# Minibinder design against a DUF2188 domain-containing protein

The target is a DUF2188 domain-containing protein from Alphaproteobacteria.

Target sequence: MTRAPAIQYFVETQNGEWTVRRDGKRYGPYRDRSVALRQAVDAAHTSGRNDRPAQVLVQGEDGTFMAEWTYGDHSYPPPD

Starting binder sequence: SEEEFEEVVDEFIDLYLEFSSADPERRIELFRRFIEVVKEQLERVENDEEGEELAERFREAFDEIRNLMEKALEALDEDLEQ

The two are predicted to dock like this:
């Protein structure tokens, strides 16, 4: 297997605002979690299509991140 | 080279993410920047010894990002009218 290391997109929340972080750069705020998540998934899919496997991790209420979308493991566009 | 291709795709994605969170005037500016970057990269790639195959990969990445930006612009117009 010759794939590059996974690219991680973090969907983060603070004070009701949602942001996307990749490679130390932060984008946002977005209107809500669903919008931020979709933007991150679109970006991650583009990364994966260009030989840089990617995943999207979403911050929960307890502050921990859970992988919500991973290139190669989930459909694109996502079902919701 | 593959390293240069990866850097260009990263630049496309950075522009898309800035675009997706920007207000309307900045979105138009970012879209124009995206088009200019694509033109510069396609000219460079077409003059390279790896040119044709690499140019197809650039066009595919460009088309994907352009489509995402255009859909986002359509959604913004609908939101502003409400």
């Amino acid at each position: 297997m010759t794939r590059a290391p996974a690219i991680q997109y973090f969907v983060e929340t603070q004070n009701g605002e949602w942001t996307v972080r990749r490679d130390g750069k932060r984008y946002g705020p977005y209107r809500d979690r669903s919008v931020a998540l979709r933007q991150a998934v679109d970006a991650a899919h583009t990364s994966g299509r260009n030989d840089r496997p990617a995943q999207v991790l979403v911050q929960g209420e307890d502050g921990t991140f859970m992988a919500e979308w991973t290139y190669g493991d989930h459909s694109y566009p996502p079902p919701d | 080279s593959e390293e240069e291709f990866e850097e260009v795709v990263d630049e496309f994605i950075d522009l898309y993410l800035e675009f997706s969170s920007a207000d309307p005037e900045r979105r138009i500016e970012l879209f124009r920047r995206f088009i200019e970057v694509v033109k510069e990269q396609l000219e460079r790639v077409e003059n390279d010894e790896e040119g044709e195959e690499l140019a197809e990969r650039f066009r595919e990445a460009f088309d994907e990002i352009r489509n995402l930006m255009e859909k986002a612009l359509e959604a913004l117009d609908e939101d502003l009218e409400q």

All structures and binding effects described here are computational predictions, and none has been measured experimentally.

## Candidate 1

How do the binder mutations A61K, in helix 3, and D79E, in a loop, compare with the starting design?

Prediction: The pair is disfavored by the calculation, so the start remains the incumbent, or best design so far. Binder Ala61 only grazes target Asn50, whereas Lys61 brings a positive charge near target Arg49, a plausible source of repulsion. Position 79 loses its faint contact with target Arg31.

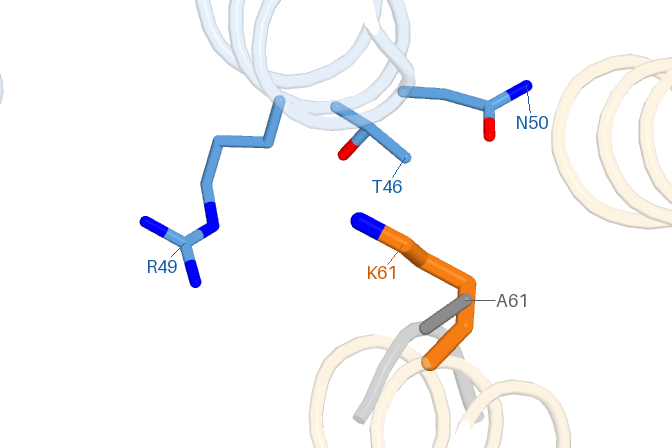
A61K beside target Thr46, Arg49 and Asn50, with the old side chain gray, the new one orange and target residues blue. Dashes in these pictures mark polar contacts in a single prediction; the discussion ignores those that don't recur across predictions.

## Candidate 2

What follows from Y16F and E18A in helix 1, with A61L and K71R in helix 3?

Prediction: The calculation favors this candidate, which becomes the incumbent. Without its hydroxyl, binder residue 16 gives up a hydrogen bond to target Gln39 but lies against target Gln39, Asp42 and Ala43, suggesting that a nonpolar ring suits this stretch of helix. Ala18 keeps the contact with target Tyr27, Leu61 only brushes the target, and Arg71 sits near the like-charged target Arg38. No single mutation can be credited.

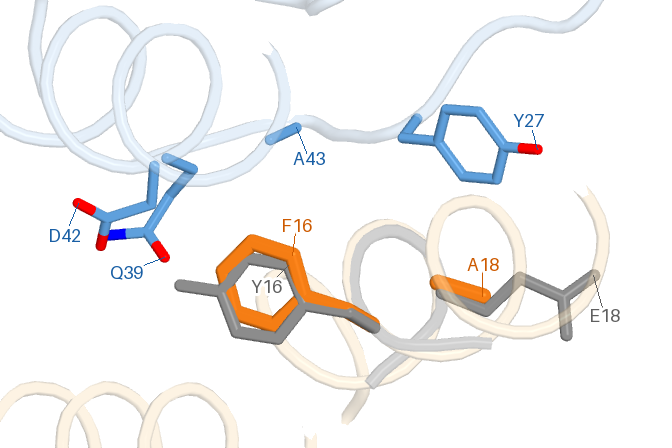
Y16F and E18A with target Tyr27, Gln39, Asp42 and Ala43.

## Candidate 3

What is the effect of F5Y and E6R, early in helix 1?

Prediction: The calculation has no clear preference, and the incumbent stays. Binder Tyr5 adds a hydrogen bond to target Asn50, and Arg6 rests against target Arg52, which Glu6 scarcely reached. Binder Leu17, however, loses contact with target Val20. A new hydrogen bond need not pay off, since polar groups can also bond to water.

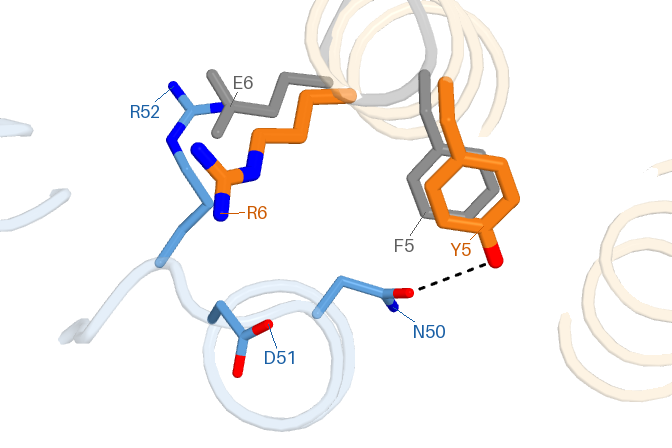
F5Y and E6R with target Asn50, Asp51 and Arg52.

## Candidate 4

How does the binder fare with F16R, L61R and L68I?

Prediction: These mutations are strongly disfavored and are dropped. Binder Arg16 hydrogen-bonds to target Thr46 and the Asp42 backbone, but gives up the ring's packing on target Gln39 and Ala43. Arg61 also makes hydrogen bonds, yet puts positive charge beside target Arg49, as Lys61 did. Ile68 largely loses contact with target Asp42. The polar gains probably cannot offset lost packing and repulsion.

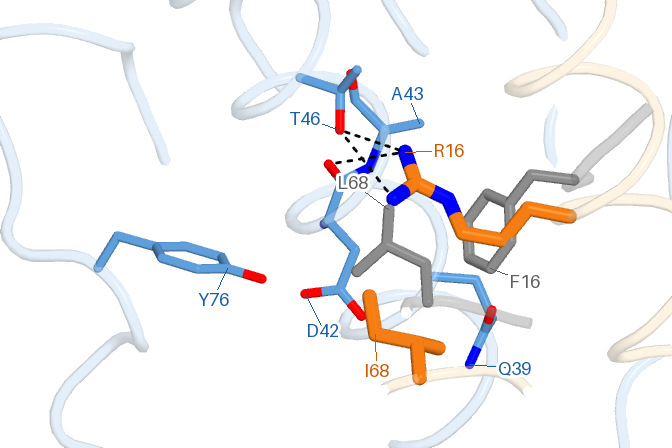
F16R and L68I with target Gln39, Asp42, Ala43, Thr46 and Tyr76.

## Candidate 5

What happens when F5L and I13V shrink two helix 1 side chains?

Prediction: The result is about level with the incumbent, which is retained. Binder Leu5 lets go of target Asn50, suggesting that this contact matters little. Val13 still meets target Tyr9 and Thr46 while trading Ser47 for Ala43, so the site appears to accept either branched nonpolar residue.

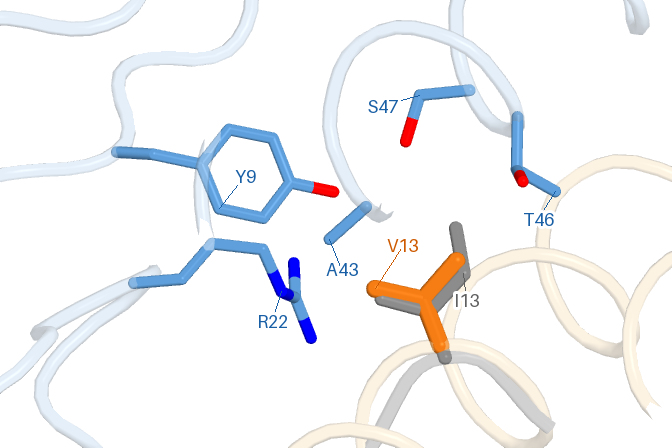
I13V among target Tyr9, Arg22, Ala43, Thr46 and Ser47.

## Candidate 6

Where do V9R, S20T, S21A and E64L leave the design?

Prediction: Neither favored nor disfavored, the set is not adopted. Binder Arg9 adds a hydrogen bond to the target Asn50 backbone but approaches positively charged target Arg52, which loses its salt bridge to binder Asp10. Thr20 preserves serine's hydrogen bond to target Tyr30. Ala21 keeps its packing but cannot bond to the target Gly28 backbone, and Leu64 likewise retains packing while surrendering polar links to target Thr46 and Arg49. Gains and losses may cancel.

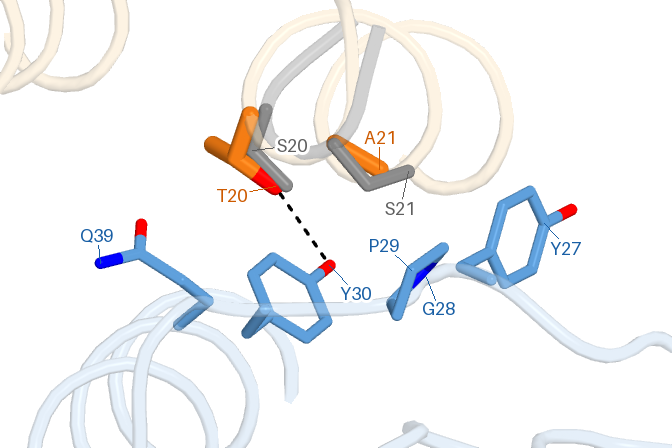
S20T and S21A with target Tyr27, Gly28, Tyr30 and Gln39.

## Candidate 7

How is the combination of E6Q, S21R and L68W judged?

Prediction: The calculation disfavors it heavily, leaving the incumbent in place. Binder Ser21 fits against target Gly28 and Tyr30, but Arg21 finds no stable contact, and neighboring Ser20 loses its hydrogen bond to target Tyr30. Arginine may be too large for this loop. Trp68 scarcely reaches target Asp42, and Gln6's new hydrogen bonds to target Asn50 and Arg52 do not rescue the candidate.

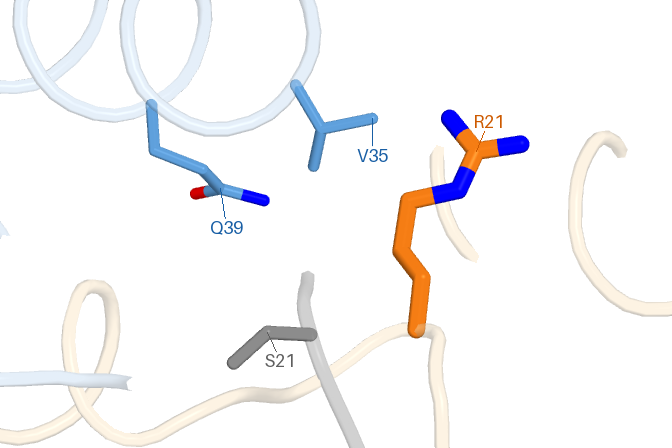
S21R with target Val35 and Gln39, the old binder overlaid on the new pose.

## Candidate 8

What comes of L17A in helix 1, with E64R and L68P in helix 3?

Prediction: Sharply disfavored, this candidate is discarded. No reliable bound arrangement emerges, so explanations rest on the old contacts. Binder Leu17 touches target Tyr9, Val20, Tyr27, Gln39 and Ala43, a patch alanine probably cannot fill. Arg64 would turn a salt bridge with target Arg49 into repulsion, and proline tends to break helices. Any of these could be responsible.

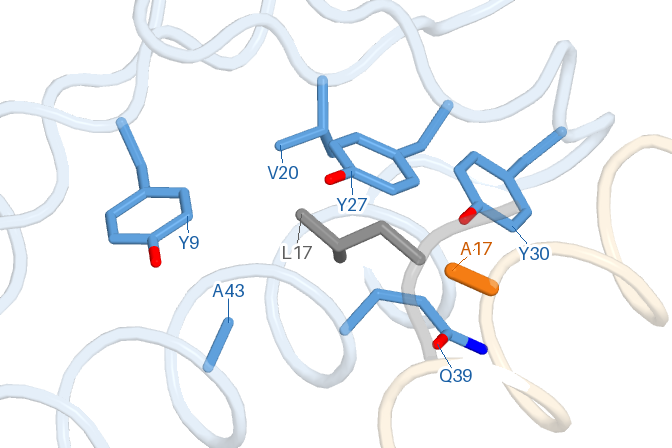
L17A with target Tyr9, Val20, Tyr27, Tyr30, Gln39 and Ala43.

## Candidate 9

How do D10Y, I13V, F16Y and D79A perform together?

Prediction: They are disfavored, and none is kept. Binder Tyr10 cannot make aspartate's salt bridges to target Arg22 and Arg52, and binder Asp14 also loses its bridge to target Arg22. Ala79 forfeits one to target Arg31. Tyr16 hydrogen-bonds to target Gln39 and Asp42 but packs less widely than phenylalanine. Val13 was tolerated earlier, making the lost charge pairs and the change at 16 likelier causes.

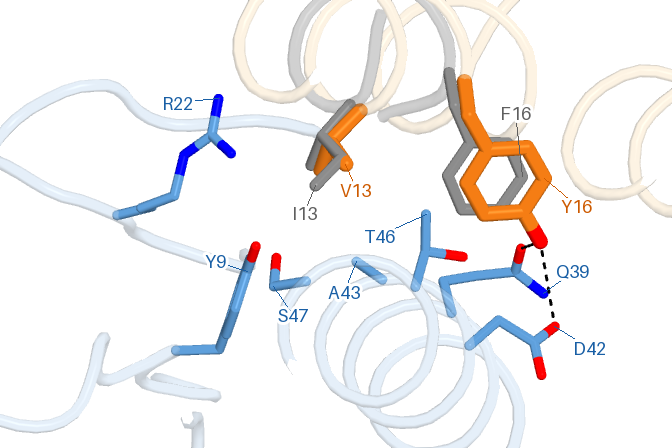
I13V and F16Y with target Tyr9, Arg22, Gln39, Asp42, Ala43 and Thr46.

## Candidate 10

What does the calculation make of S21A, R59Y and E64L?

Prediction: It finds little difference, so the incumbent holds. Binder Ala21 still lies against target Gly28 and Tyr30, while Leu64 keeps only the packing on target Thr46. Position 59 makes no lasting target contact either way. The polar bonds of binder Ser21 and Glu64 again look dispensable.

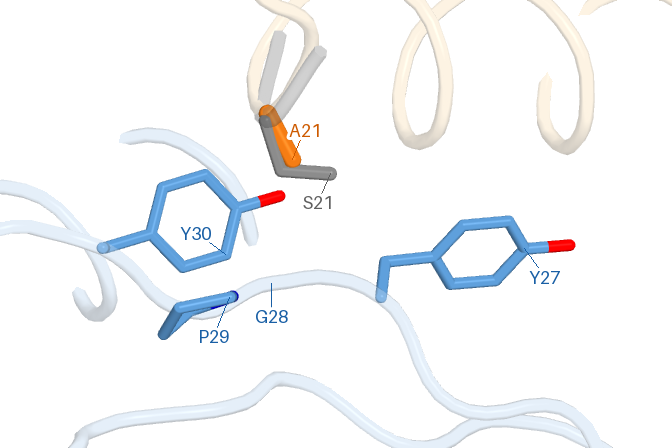
S21A beside target Tyr27, Gly28, Pro29 and Tyr30.

## Candidate 11

What results from V9R and S21A, joined by V38I in helix 2 and E49G in a loop?

Prediction: The calculation is indifferent, and the mutations are set aside. Binder Arg9 again bonds to the target Asn50 backbone near target Arg52, and Ala21 keeps its loop packing. Binder Ile13 and Leu17 exchange contact with target Tyr9 for Arg22, apparently an even trade. Binder positions 38 and 49 stay clear of the target.

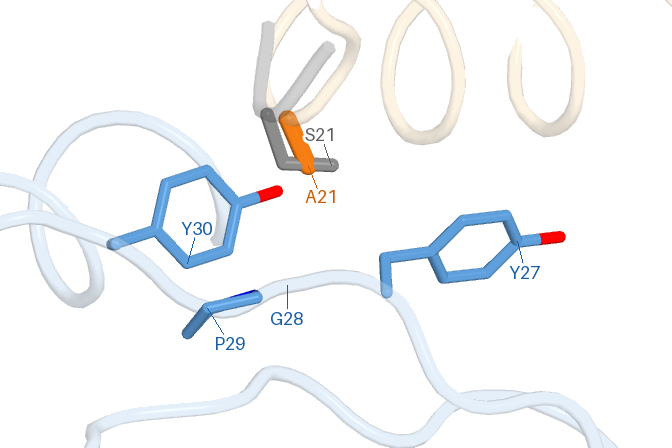
S21A against target Tyr27, Gly28, Pro29 and Tyr30.

## Candidate 12

How does helix 3 respond to E64L and L68N?

Prediction: This pair is favored by the calculation and enters the incumbent. Binder Leu68 only rested on target Asp42; Asn68 also hydrogen-bonds to that residue's backbone and to target Thr46. Leu64 packs on target Thr46 and Arg49, while binder Glu60 takes over the salt bridge to that arginine. E64L appeared in two neutral candidates, which points toward Asn68 as the useful change, though it is not tested alone.

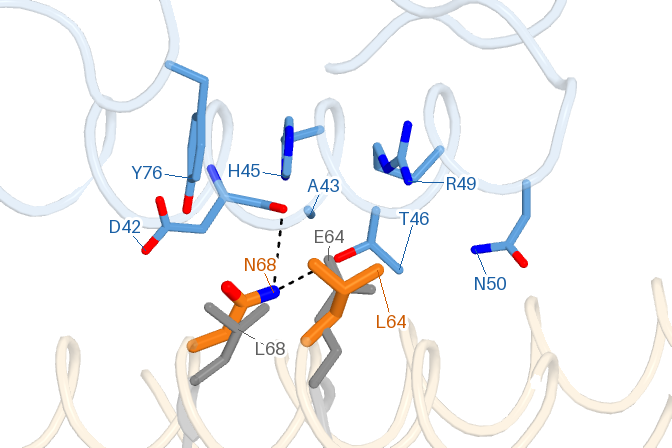
E64L and L68N with target Asp42, His45, Thr46 and Arg49.

## Candidate 13

What is the outcome of D10S, L17M, S21W and A75G?

Prediction: The candidate is strongly disfavored and is not kept. Its position on the target is too uncertain to read contacts from. Binder Ser10 lacks the charge that paired with target Arg22 and Arg52, Met17 reshapes a central nonpolar contact, and Trp21 brings bulk where small residues fit against target Gly28. Gly75 may also loosen helix 3.

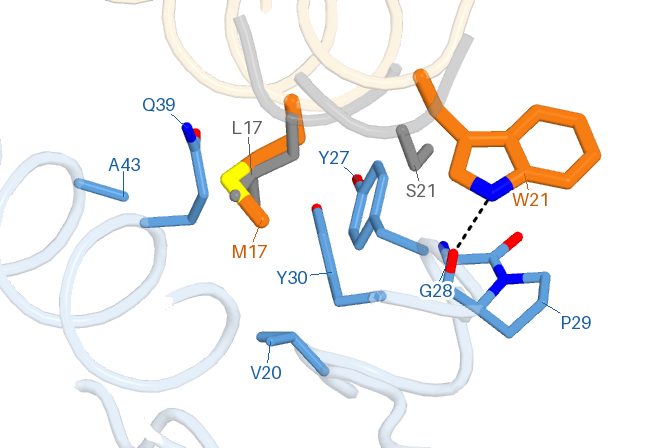
L17M and S21W with target Val20, Tyr27, Gly28, Tyr30, Gln39 and Ala43.

## Candidate 14

What happens when D10Q and D14N replace two helix 1 acids with amides?

Prediction: The calculation disfavors the exchange by a wide margin, and the incumbent stands. No dependable complex is predicted. In the incumbent, binder Asp10 pairs with target Arg22 and Arg52, while Asp14 pairs with target Arg22 and Lys25 and hydrogen-bonds to target Tyr27. Amides can still hydrogen-bond, so negative charge seems important, although the two positions are not separated here.

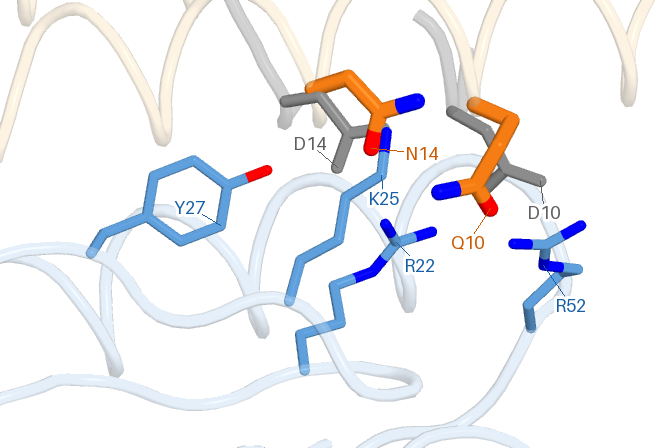
D10Q and D14N with target Arg22, Lys25, Tyr27 and Arg52, the variant overlaid on the earlier design's pose.

## Candidate 15

How do E2R, V9R and S21A, all in helix 1, compare with the incumbent?

Prediction: The calculation favors them, and all three carry forward. Binder Arg9 extends valine's contact with target Asn50 into a backbone hydrogen bond and packs on target Arg52 despite their shared charge. Ala21 stays against target Gly28 and Tyr30, and binder Arg57 gains a salt bridge to target Asp51. V9R and S21A appeared in neutral candidates earlier, so Arg2 or the altered helix 3 may matter. Arg2 has no steady contact here, leaving the cause unclear.

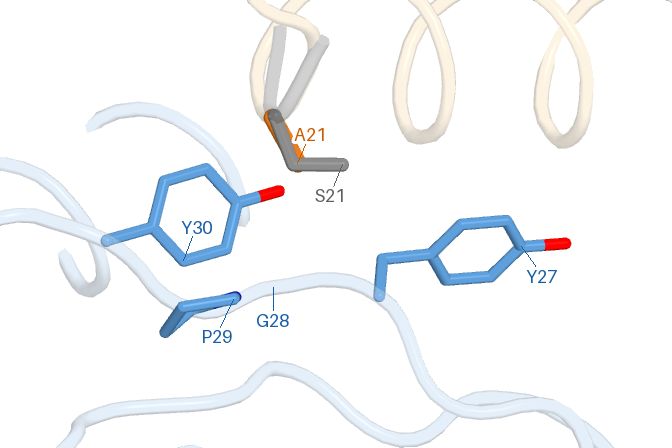
S21A next to target Tyr27, Gly28, Pro29 and Tyr30.

## Candidate 16

What do R9H, I13E and F16I do to the design?

Prediction: They are heavily disfavored and go no further. Binder Glu13 hydrogen-bonds to target Tyr9 and Ser47 and pairs with target Arg22, but binder Asp10 loses its own bridge to that arginine. Burying a charge where isoleucine fitted probably costs more than these bonds return. His9 drops the hydrogen bond to target Asn50, and Ile16 trades contact with target Gln39 for Thr46.

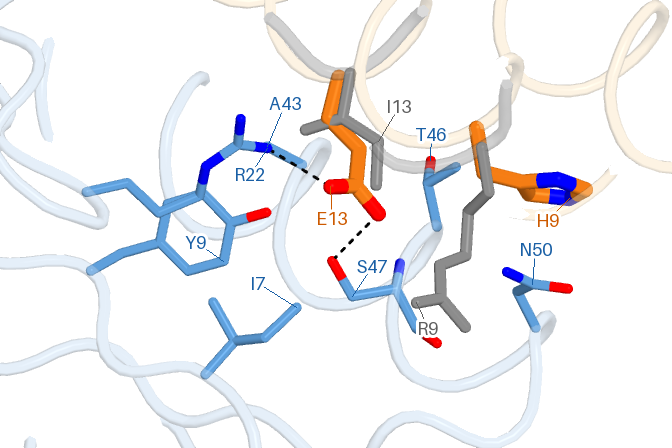
R9H and I13E with target Tyr9, Arg22, Thr46, Ser47 and Asn50.

## Candidate 17

How do the conservative mutations F5L, D14E and F16Y fare?

Prediction: The calculation strongly disfavors them, so the incumbent is unchanged. Binder Glu14 keeps both salt bridges but loses the hydrogen bond to target Tyr27, perhaps because it is longer. Tyr16 bonds to target Gln39 and Asp42, while binder Asn68 loses its bond to the target Asp42 backbone. Leu5, tolerated earlier, only skims target Asn50. Positions 14 and 16 are the likelier causes, though these modest shifts hardly explain so large a drop.

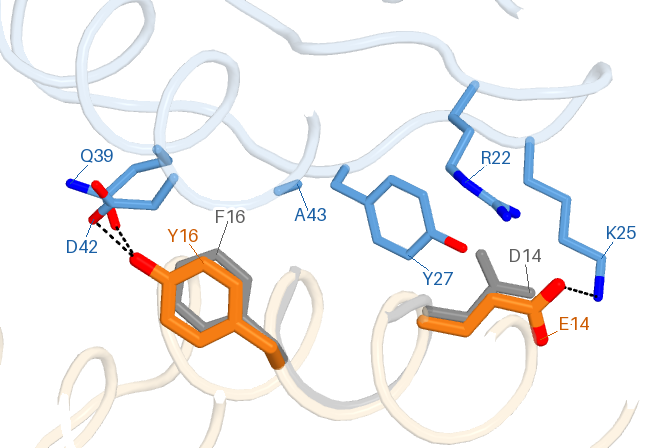
D14E and F16Y with target Arg22, Lys25, Tyr27, Gln39, Asp42 and Ala43.

## Candidate 18

What is the effect of F12L in helix 1, V45I in helix 2 and L80A in a loop?

Prediction: Favored by the calculation, this candidate becomes the incumbent. None of these binder positions touches the target consistently, before or after, so contacts do not explain the gain. A change in the binder's own packing is one possibility.

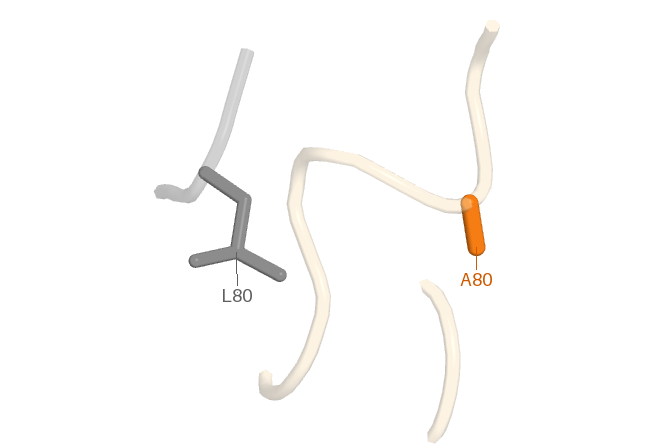
L80A, with the old binder overlaid on the new pose and no target residue near enough to draw.

## Candidate 19

What follows from E6D in helix 1 and R27K in helix 2?

Prediction: The pair is disfavored, and the incumbent remains. Neither binder position holds a steady target contact, yet binder Ile13, Phe16 and Leu17 lose packing on target Ala43, Gln39 and Val20, respectively. Aspartate supports helices less well than glutamate, so an indirect effect on helix 1 is conceivable.

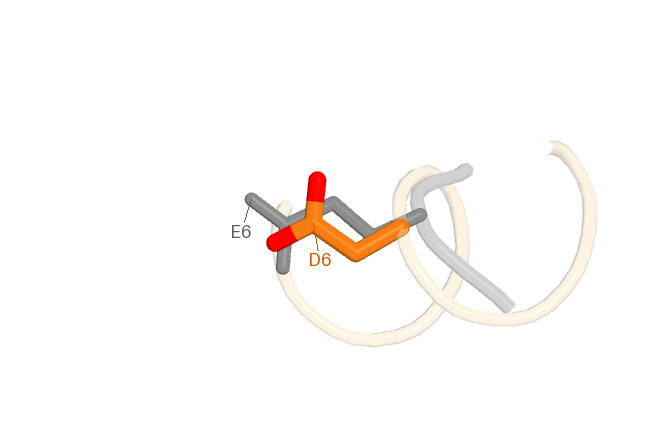
E6D, with no target residue near enough to draw.

## The final design and what the target wants

Candidate 18 is the overall best, combining the mutations of candidates 2, 12, 15 and 18. The calculation strongly favors it over the start and models its interface with confidence.

Final binder sequence: SREEFEEVRDELIDLFLAFSAADPERRIELFRRFIEVVKEQLERIENDEEGEELAERFRELFDLIRNNMERALEALDEDAEQ

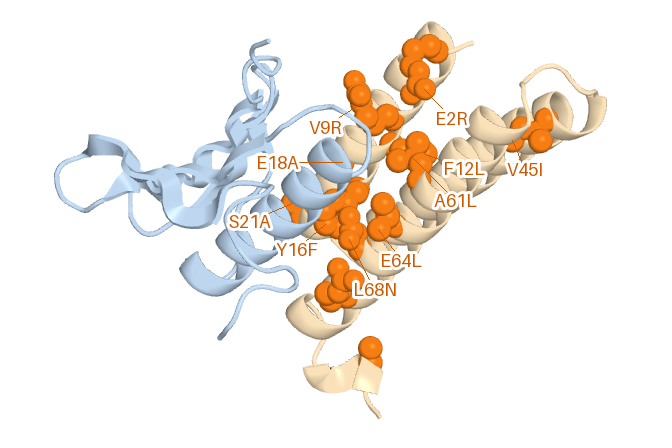
The whole final complex, with the target pale blue, the binder pale orange and side chains that differ from the start as orange spheres.

The predictions favor a nonpolar center on binder helix 1: isoleucine or valine at 13, phenylalanine at 16 and leucine at 17, covering the target's helix around Ala43 and its strands at Tyr9, Val20 and Tyr27. Beside this center, they favor aspartates at binder positions 10 and 14, facing target Arg22, Lys25 and Arg52. Near the target's Gly28 and Tyr30, small residues suit the binder: serine or threonine at 20, and alanine or serine at 21.

On helix 3, the preferred arrangement has binder Asn68 bonding to target Asp42 and Thr46, Leu64 packing nearby, and Glu60 pairing with target Arg49. In the final model, binder Arg2 and Arg57 pair with target Asp51, Arg71 pairs with target Asp42, and Arg9 bonds to the target Asn50 backbone.

The predictions argue against removing the charges at binder positions 10 and 14, introducing charge at 13 or 16, shrinking 17, adding bulk at 21, placing a positive residue at 61, or putting proline in helix 3. Even Glu14 and the return to Tyr16 appear only in disfavored candidates. Because mutations arrive in groups, these individual preferences are inferences, but extra hydrogen bonds repeatedly fail to make up for lost packing or charge pairing.